# Notebook: a minibinder against a transcriptional regulator from Paraburkholderia

The surface covered here is mostly greasy. Leucines and a valine from the target's strands and a neighbouring loop form one part of it, and a second loop adds a phenylalanine, a proline and more aliphatic side chains. An arginine at the edge supplies positive charge. The target is a transcriptional regulator from Paraburkholderia, and the chain shown may be only one domain of it.

Target sequence: MTTASSAGVDSTLLHFDLLPDSAFVPVDTLASLLGVSIATVRRRIADGKIPAPKGVLGLQRYQVSTVRELLKTCEGVSA

Starting binder, 69 residues: SNERIERIADIIERLLMENGFSPYVYFGLIVKELKKALENEPELRRRSVEEIGREVAKRVIARIRAANQ

The two are predicted to dock like this:
């Protein structure tokens, strides 16, 4: 039984944690998880600080495994 | 053509969501079926984005439902 969730838990965060590593999410999802704008994510991609998303048929997506690795790096040394 | 593919994908994803399926989980299947349809079916490729999206979504949903049996 889960305790009552904090009312501030983002629905994106909840759904993301349940996704398999093989799933793909749009760039908006990465921005939300990092707590920054899409424009900031795009700047970081252009600067080489964030890897470019995978383009399939011109559809830009991140595999969930890649997003999880990025979140660990942005949190510093918490492994 | 990139914008056309994006519009088709949006329709497919919306139809999956309407049927209770995550387009994030099924993105690989969406792309596989869309690519196959566009490469192998010139008559379908010439139709509207709505017609292409609806047909490919139907195929994706059918495959998901078959796998869940």
């Amino acid at each position: 039984m889960t305790t009552a969730s904090s009312a501030g838990v983002d629905s994106t965060l909840l759904h993301f944690d349940l996704l398999p590593d093989s799933a793909f999410v749009p760039v908006d999802t990465l921005a939300s998880l990092l707590g920054v704008s899409i424009a900031t994510v795009r700047r970081r991609i252009a600067d080489g600080k964030i890897p470019a998303p995978k383009g399939v048929l011109g559809l830009q997506r991140y595999q969930v495994s890649t997003v999880r690795e990025l979140l660990k790096t942005c949190e510093g040394v918490s492994a | 053509s990139n914008e056309r593919i994006e519009r088709i994908a949006d329709i497919i994803e919306r139809l999956l969501m309407e049927n209770g399926f995550s387009p994030y989980v099924y993105f690989g299947l969406i792309v596989k079926e869309l690519k196959k349809a566009l490469e192998n079916e010139p008559e379908l490729r010439r139709r509207s984005v709505e017609e292409i999206g609806r047909e490919v979504a139907k195929r994706v949903i059918a495959r998901i439902r078959a796998a869940n049996q």

All structures are computed, and every effect on binding is read from a structure prediction model's scoring of the interface; nothing here is measured.

In the starting design, two binder helices and the loop between them meet the target. On helix 1, Ile5, Glu6 and Ala9 lie against target Leu59, Ile5 also reaches Leu57, and Glu13 pairs with the charge of Arg61. In the loop, Tyr24 packs against Leu19, Val25 and Pro26 and shares a backbone-to-backbone hydrogen bond with Phe24 of the target. On helix 2, binder Val25 meets Pro20, Phe27 sits among Phe24, Leu59 and Arg61, Val31 covers Val56 and Leu57, and Leu34 and Lys35 rest on Leu57.

## Asn2 to Asp, Lys35 to His

This variant puts aspartate in place of Asn2, which only grazes target Leu57 and Gly58 near the start of helix 1, and histidine in place of Lys35, which lies along Leu57 from helix 2. The pair is predicted to be neutral, and the parent sequence stays as it is. Asp2 has no lasting contact, while His35 still covers Leu57. Probably little changes because position 2 contributes little to begin with.

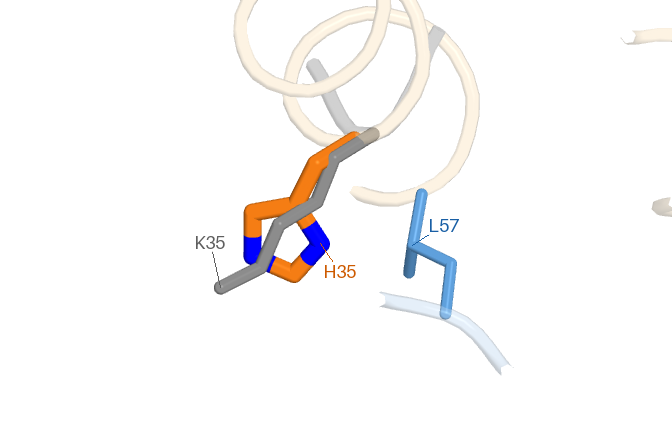
Histidine (orange) in place of the binder's Lys35 (gray), beside target Leu57 (blue). Each close-up shows one of several predicted models, with close polar atoms joined by dashes; only those that persist from model to model count as bonds in the text.

## Asn2 to Lys, Ala9 to Arg

Position 2 changes again, now to lysine, and arginine replaces Ala9, a small helix 1 residue that packs on target Leu59. The combination is predicted to be strongly deleterious, so it is not carried forward. The model finds no dependable placement for the binder, leaving no new contacts to read. Arginine's bulk and charge may suit the space beside Leu59 poorly, though Lys2 changes at the same time.

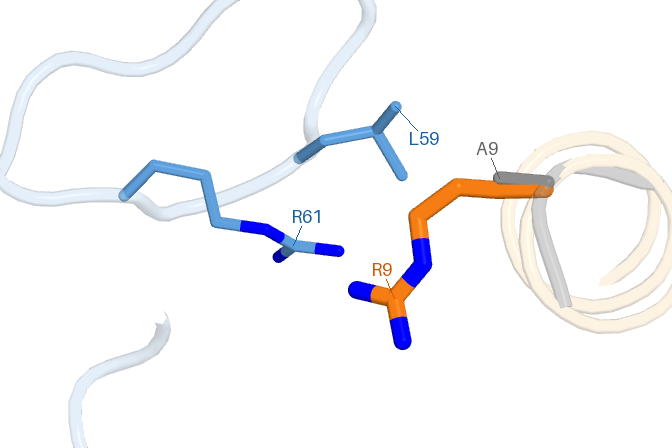
Arginine in place of the binder's Ala9, laid onto the earlier pose, with target Leu59 and Arg61.

## Asn2 to Arg, Val31 to Ala

Arginine takes the place of Asn2, and alanine the place of Val31, the helix 2 residue that covers target Val56 and Leu57. This variant is predicted to be harmless, no better and no worse than the parent sequence, which is kept. Arg2 now packs on Gly58. Ala31 holds on to Val56 but gives up Leu57, as might be expected from a shorter side chain.

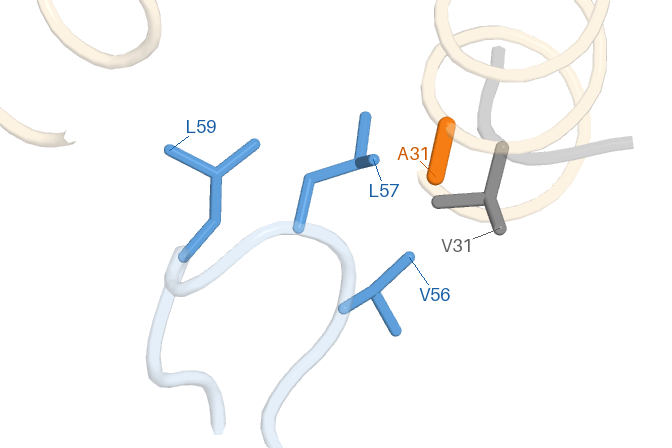
Alanine in place of the binder's Val31, near target Val56, Leu57 and Leu59.

## Phe27 to Tyr, Lys35 to Asn

Here tyrosine replaces Phe27, whose ring sits among target Phe24, Leu59 and Arg61, and asparagine replaces Lys35 on Leu57. The effect is predicted to be deleterious, and the parent sequence stands. The modelled complex is too uncertain to give contacts for either new residue. Tyrosine keeps the ring but adds a polar hydroxyl, which may be unwelcome in this greasy setting; Asn35 could also contribute.

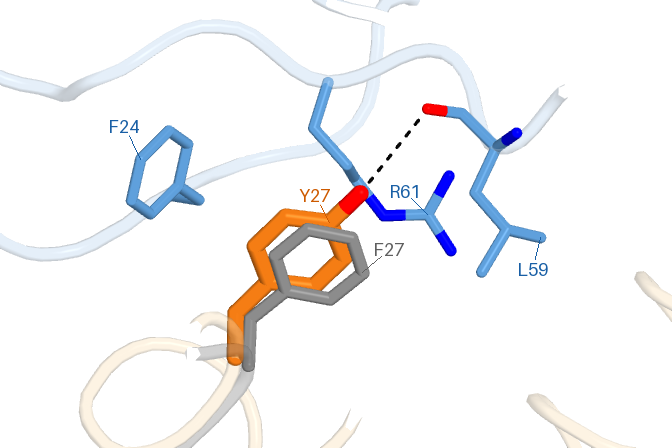
Tyrosine in place of the binder's Phe27, near target Phe24, Leu59 and Arg61.

## Glu13 to Arg, Val25 to Leu

Arginine replaces Glu13, the helix 1 partner of target Arg61, and leucine replaces the binder's Val25, which packs on Pro20 from the start of helix 2. The model predicts a harmful change overall, so neither is kept. Arg13 makes no steady contact, whereas Leu25 still packs on Pro20. Binder Glu6 picks up a salt bridge with Arg61 and a side-chain hydrogen bond to the backbone of Gln60, and Phe27 reaches Val56. These gains do not rescue the variant; placing like charges near each other at Arg61 is a plausible cost.

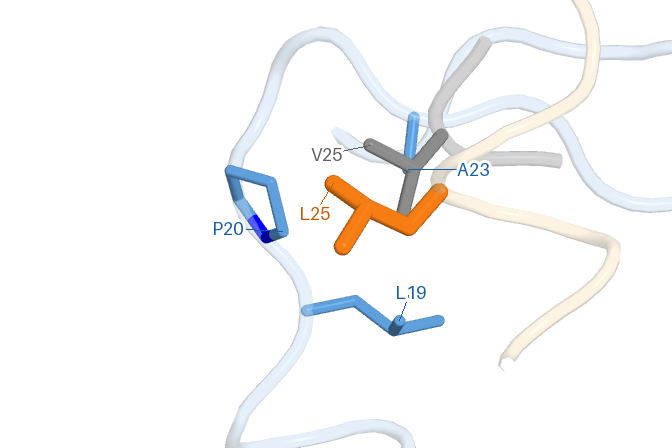
Leucine in place of the binder's Val25, near target Leu19, Pro20 and Ala23.

## Phe27 to Pro, Lys35 to Gln

Proline replaces Phe27, removing the ring that meets Phe24, Leu59 and Arg61, and glutamine replaces Lys35 on Leu57. The variant is predicted to be strongly deleterious and is set aside. No reliable arrangement emerges from the model. Proline lacks the aromatic ring and also tends to disrupt helices, either of which could hurt here, with Gln35 as a second, unseparated change.

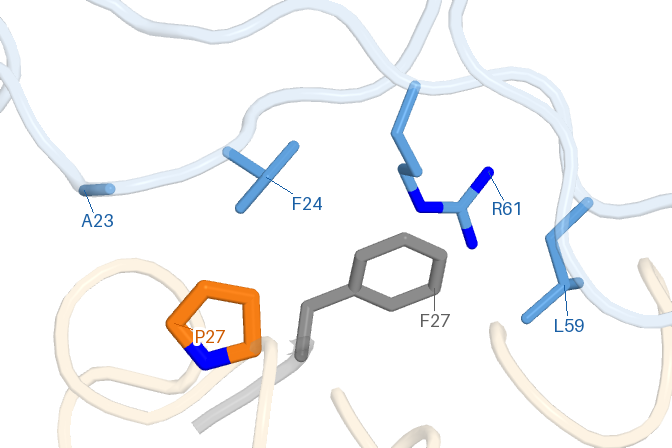
Proline in place of the binder's Phe27, near target Ala23, Phe24, Leu59 and Arg61.

## Asn2 to Phe, Phe27 to Asn

Phenylalanine goes in at position 2, where asparagine only brushes Leu57 and Gly58, while asparagine replaces Phe27 in its pocket of Phe24, Leu59 and Arg61. Predicted binding falls sharply: the pair is strongly harmful, and the parent sequence remains. Neither residue can be placed with confidence. A small polar side chain is likely a poor substitute for an aromatic one against Phe24 and Leu59, but Phe2 may share the blame.

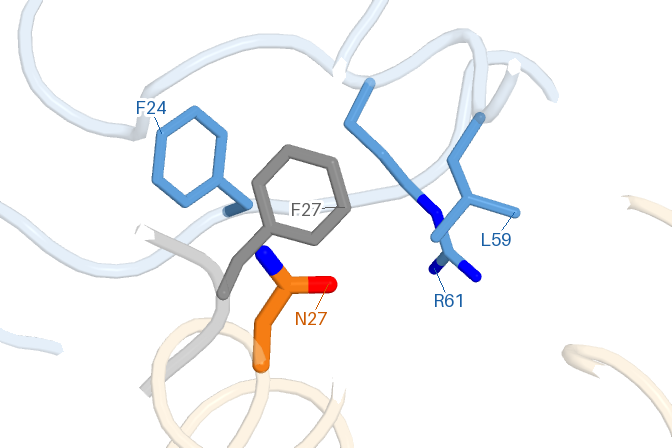
Asparagine in place of the binder's Phe27, near target Phe24, Leu59 and Arg61.

## Val25 to Ile, Phe27 to Leu

Both changes sit early in helix 2: isoleucine replaces Val25, which packs on target Pro20, and leucine replaces Phe27, which packs on Phe24, Leu59 and Arg61. Together they are predicted to be deleterious, and the parent sequence goes on unchanged. The pose is again unsettled. Leucine is greasy but not aromatic, so the lost ring may matter; the effect of Ile25 cannot be separated.

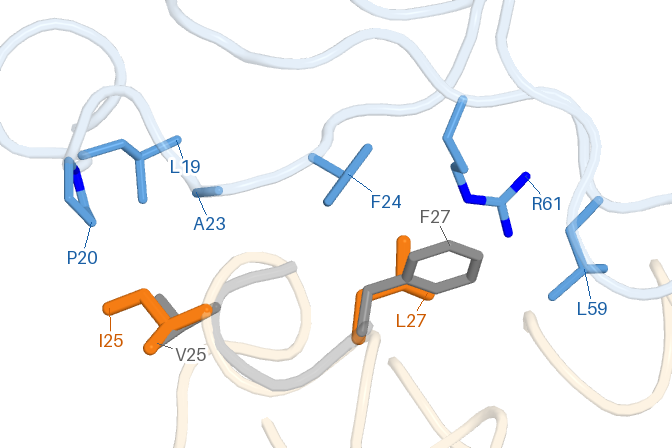
Isoleucine and leucine in place of the binder's Val25 and Phe27, near target Leu19, Pro20, Ala23, Phe24, Leu59 and Arg61.

## Phe27 to Met, Lys35 to Phe

Methionine replaces Phe27 among Phe24, Leu59 and Arg61, and phenylalanine replaces Lys35 over Leu57. The prediction is strongly deleterious, and the variant is dropped. With no trustworthy pose, the contacts cannot explain the loss. Methionine, like leucine, is greasy without a ring, while Phe35 brings new bulk; either could be responsible.

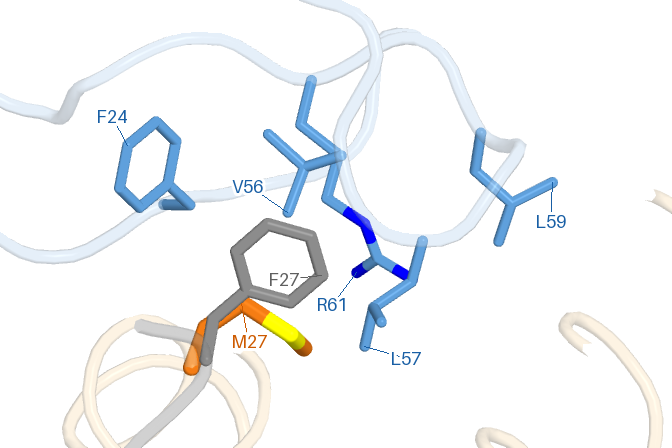
Methionine in place of the binder's Phe27, near target Phe24, Val56, Leu57, Leu59 and Arg61.

## Ile5 to Phe, Glu13 to Asp

On helix 1, phenylalanine replaces Ile5, which packs on target Leu57 and Leu59, and aspartate replaces Glu13, which pairs with Arg61. These changes are predicted to be neutral, and the parent sequence is retained. Phe5 keeps Leu57 but not Leu59, Asp13 has no steady partner, and Lys35 loses its packing on Leu57. Aspartate keeps the negative charge on a shorter side chain, which may be why the salt bridge goes without a like-charge clash replacing it.

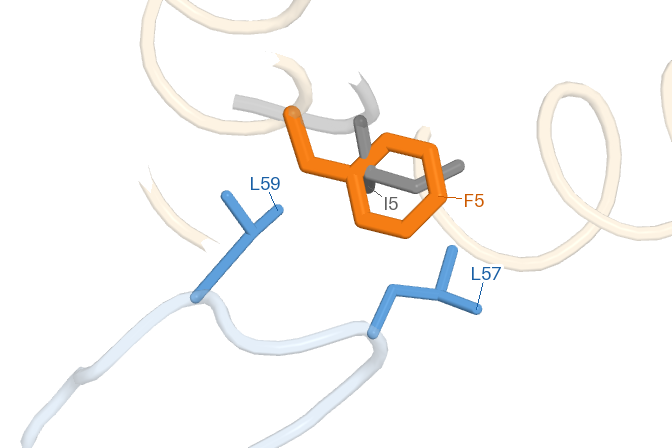
Phenylalanine in place of the binder's Ile5, near target Leu57 and Leu59.

## Asn2 to Tyr, Phe27 to Tyr

Tyrosine enters twice: at position 2, with its faint touch on Leu57 and Gly58, and at position 27, where phenylalanine packs on Phe24, Leu59 and Arg61. The model rates the double change harmful, so the parent sequence is unaltered. Neither tyrosine has a dependable position. The added hydroxyl at 27 is again a reasonable suspect, though Tyr2 is untested by itself.

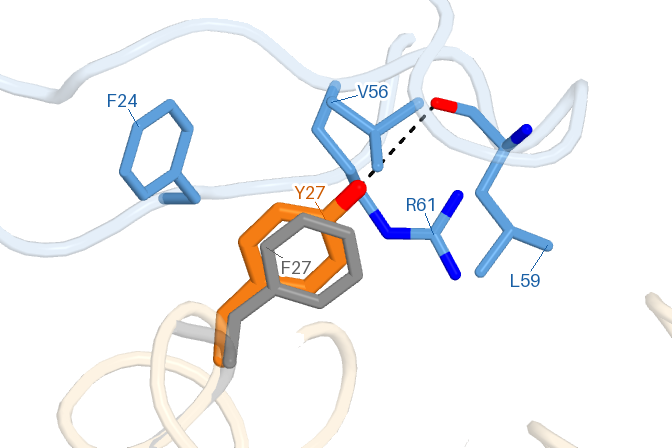
Tyrosine in place of the binder's Phe27, near target Phe24, Val56, Leu59 and Arg61.

## Gly20 to Lys, Lys35 to Glu

Lysine replaces Gly20, a loop residue with no steady target contact, and glutamate replaces Lys35 on Leu57. This variant is predicted to be strongly beneficial, and both changes enter the parent sequence. Lys20 only grazes target Leu13, and Glu35 still covers Leu57. Nearby, Met17 and Pro23 now pack on Leu14, and Ser22 forms a side-chain hydrogen bond to the backbone of Leu13. The gain probably owes something to this wider contact around the loop, but the two changes are not separated.

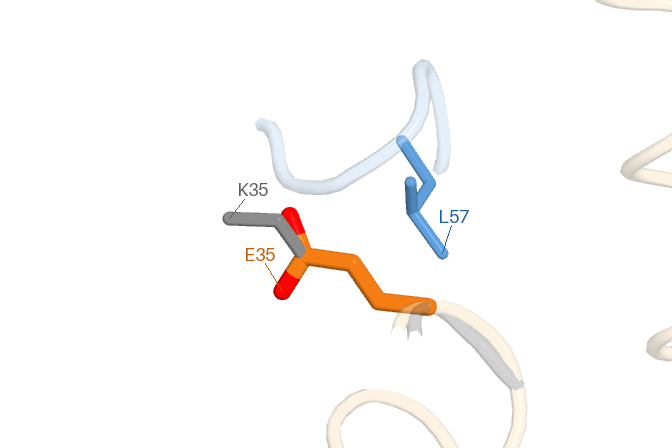
Glutamate in place of the binder's Lys35, with the old binder laid onto the new pose, near target Leu57.

## Lys20 to Arg, Phe21 to His

Two adjacent loop residues change: arginine replaces the new Lys20, and histidine replaces Phe21. Each original makes only slight contact with target Leu13. The result is predicted to be strongly deleterious, and the parent sequence keeps Lys20 and Phe21. No firm pose remains to compare. Histidine is more polar than phenylalanine, which may unsettle the loop, but the contacts do not show which change does the damage.

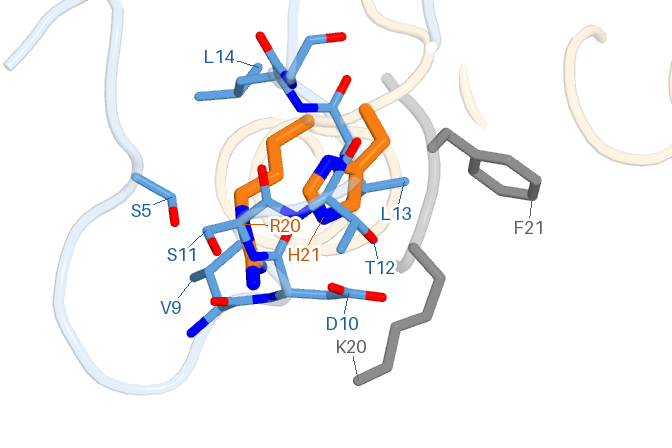
Arginine and histidine in place of the binder's Lys20 and Phe21, laid onto the earlier pose, with target residues from Ser5 to His15 including Leu13 and Leu14.

## Glu6 to Lys, Glu35 to Ala

Lysine replaces Glu6, which packs on target Leu59 from helix 1, and alanine replaces the recently introduced Glu35 on Leu57. The pair is predicted to be beneficial, and the parent sequence now carries both. Lys6 touches Leu59 only lightly, while Ala35 still packs on Leu57. An uncharged side chain may suit Leu57 better, but the contacts do not account for the improvement, nor do they divide it between the changes.

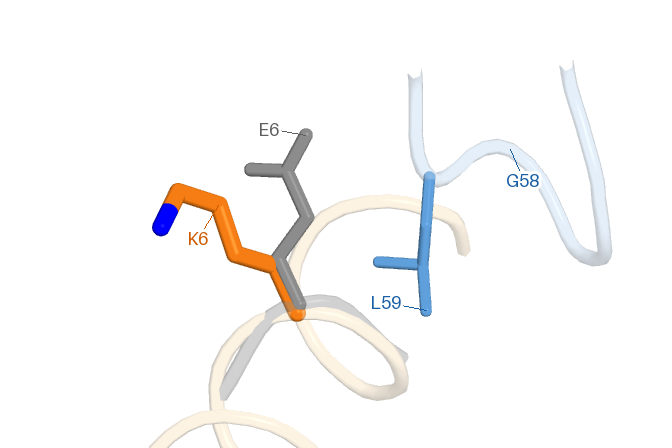
Lysine in place of the binder's Glu6, near target Gly58 and Leu59.

## Tyr24 to Gln, Phe27 to Met

Glutamine replaces Tyr24, which now packs on target Leu14 as well as Leu19, Phe24, Val25 and Pro26, and keeps its backbone hydrogen bond with Phe24. Methionine replaces Phe27 once more. The outcome is predicted to be strongly harmful, and neither change is kept. The binder has no secure placement. Losing two aromatic rings at once is a likely cause, without showing which loss counts for more.

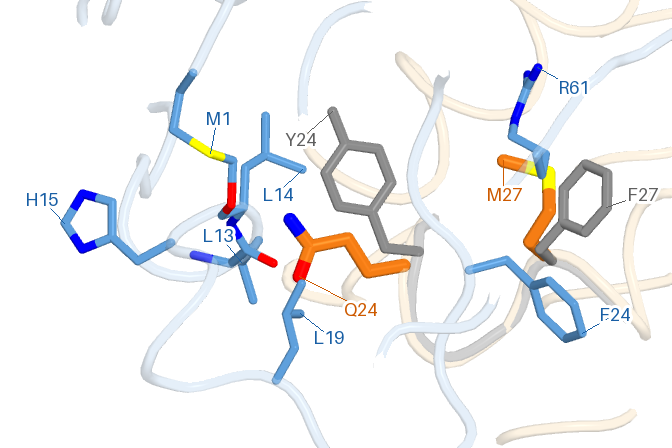
Glutamine and methionine in place of the binder's Tyr24 and Phe27, laid onto the earlier pose, near target Met1, Leu13, Leu14, His15, Leu19, Phe24 and Arg61.

## Tyr24 to Asn, Ala35 to Val

Asparagine replaces Tyr24 in the same cluster, and valine replaces Ala35 on Leu57. Predicted binding suffers badly: the variant is strongly deleterious, and the parent sequence holds. Asn24 keeps the backbone hydrogen bond with target Phe24 but none of the side-chain packing. Val35 merely brushes Val56, the binder shifts, and Met17 and Ser22 lose their contacts with Leu14 and Leu13. The backbone bond alone seems insufficient without the ring, although Val35 may add to the shift.

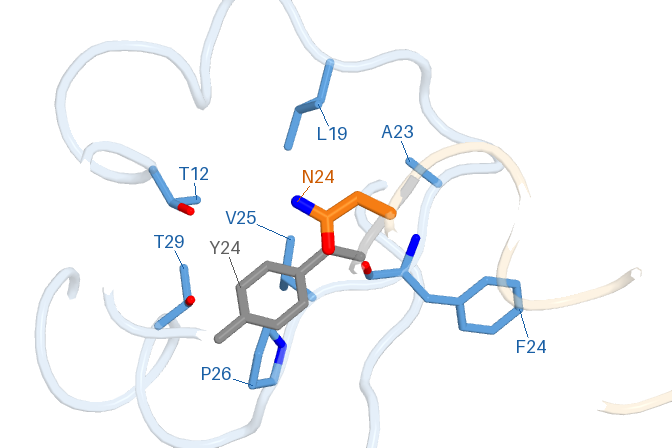
Asparagine in place of the binder's Tyr24, near target Thr12, Leu19, Ala23, Phe24, Val25, Pro26 and Thr29.

## Tyr24 to Trp, Val31 to Asn

Tryptophan replaces Tyr24, and asparagine replaces Val31, which now packs on target Val56 alone. This too is predicted to be strongly deleterious, leaving the parent sequence as it was. No contacts can be assigned with confidence. Tryptophan is aromatic but larger, and asparagine puts polarity against Val56; either may be at fault.

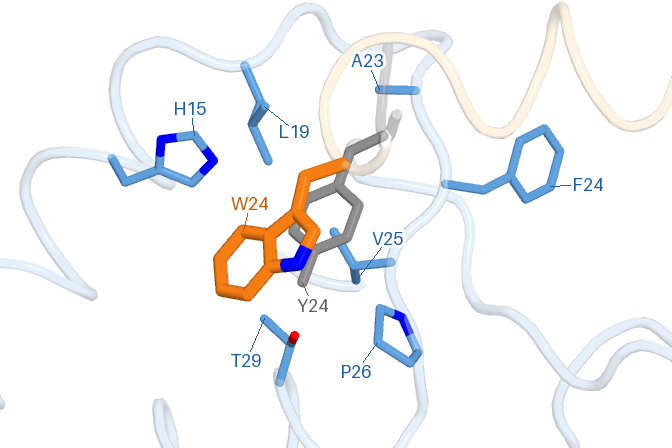
Tryptophan in place of the binder's Tyr24, near target His15, Leu19, Ala23, Phe24, Val25, Pro26 and Thr29.

## The best design

The best design is the parent sequence as it now stands. It differs from the start by lysine at positions 6 and 20 and alanine at 35, and is predicted to bind far better than the starting design.

Final binder: SNERIKRIADIIERLLMENKFSPYVYFGLIVKELAKALENEPELRRRSVEEIGREVAKRVIARIRAANQ

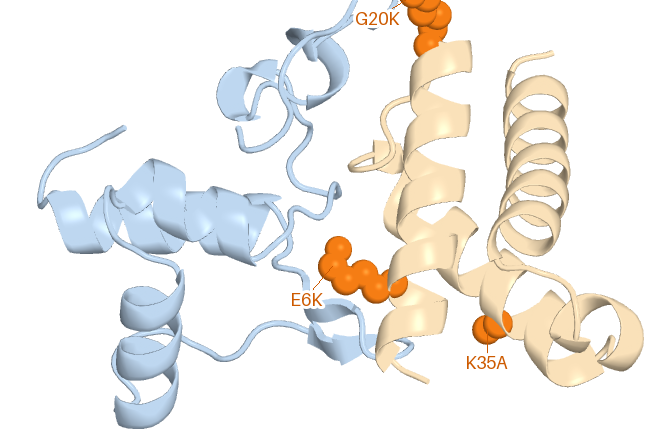
The whole final complex, target pale blue and binder pale orange, with the side chains that differ from the start as orange spheres.

## What this target wants from a binder

The predictions favor aromatic side chains at two positions. Phenylalanine at 27 fits target Phe24, Leu59 and Arg61; tyrosine, leucine, methionine, asparagine and proline all appear only in variants that fare worse, though always beside a second change. Tyrosine at 24 gathers the loop from Leu14 to Pro26, and glutamine, asparagine and tryptophan each accompany a large predicted loss. Being aromatic is therefore not clearly enough at either position.

Around them, modest greasy residues serve well. Ile5 and small Ala9 cover Leu59, and arginine at 9 is best avoided, with some doubt because Lys2 came with it. Val25 meets Pro20. Val31 covers Val56 and tolerates alanine, while asparagine there is suspect. Position 35 is forgiving over Leu57: histidine is harmless in its pair, and glutamate and then alanine belong to the improved designs.

Near Arg61, the predictions favor a negative charge at 13 over a positive one, but the salt bridge itself looks dispensable, since aspartate loses it at no predicted cost. Finally, the loop deserves care. Lys20 comes with new contacts from Met17, Ser22 and Pro23 to Leu13 and Leu14, and disturbing positions 20 and 21 together is predicted to undo the benefit.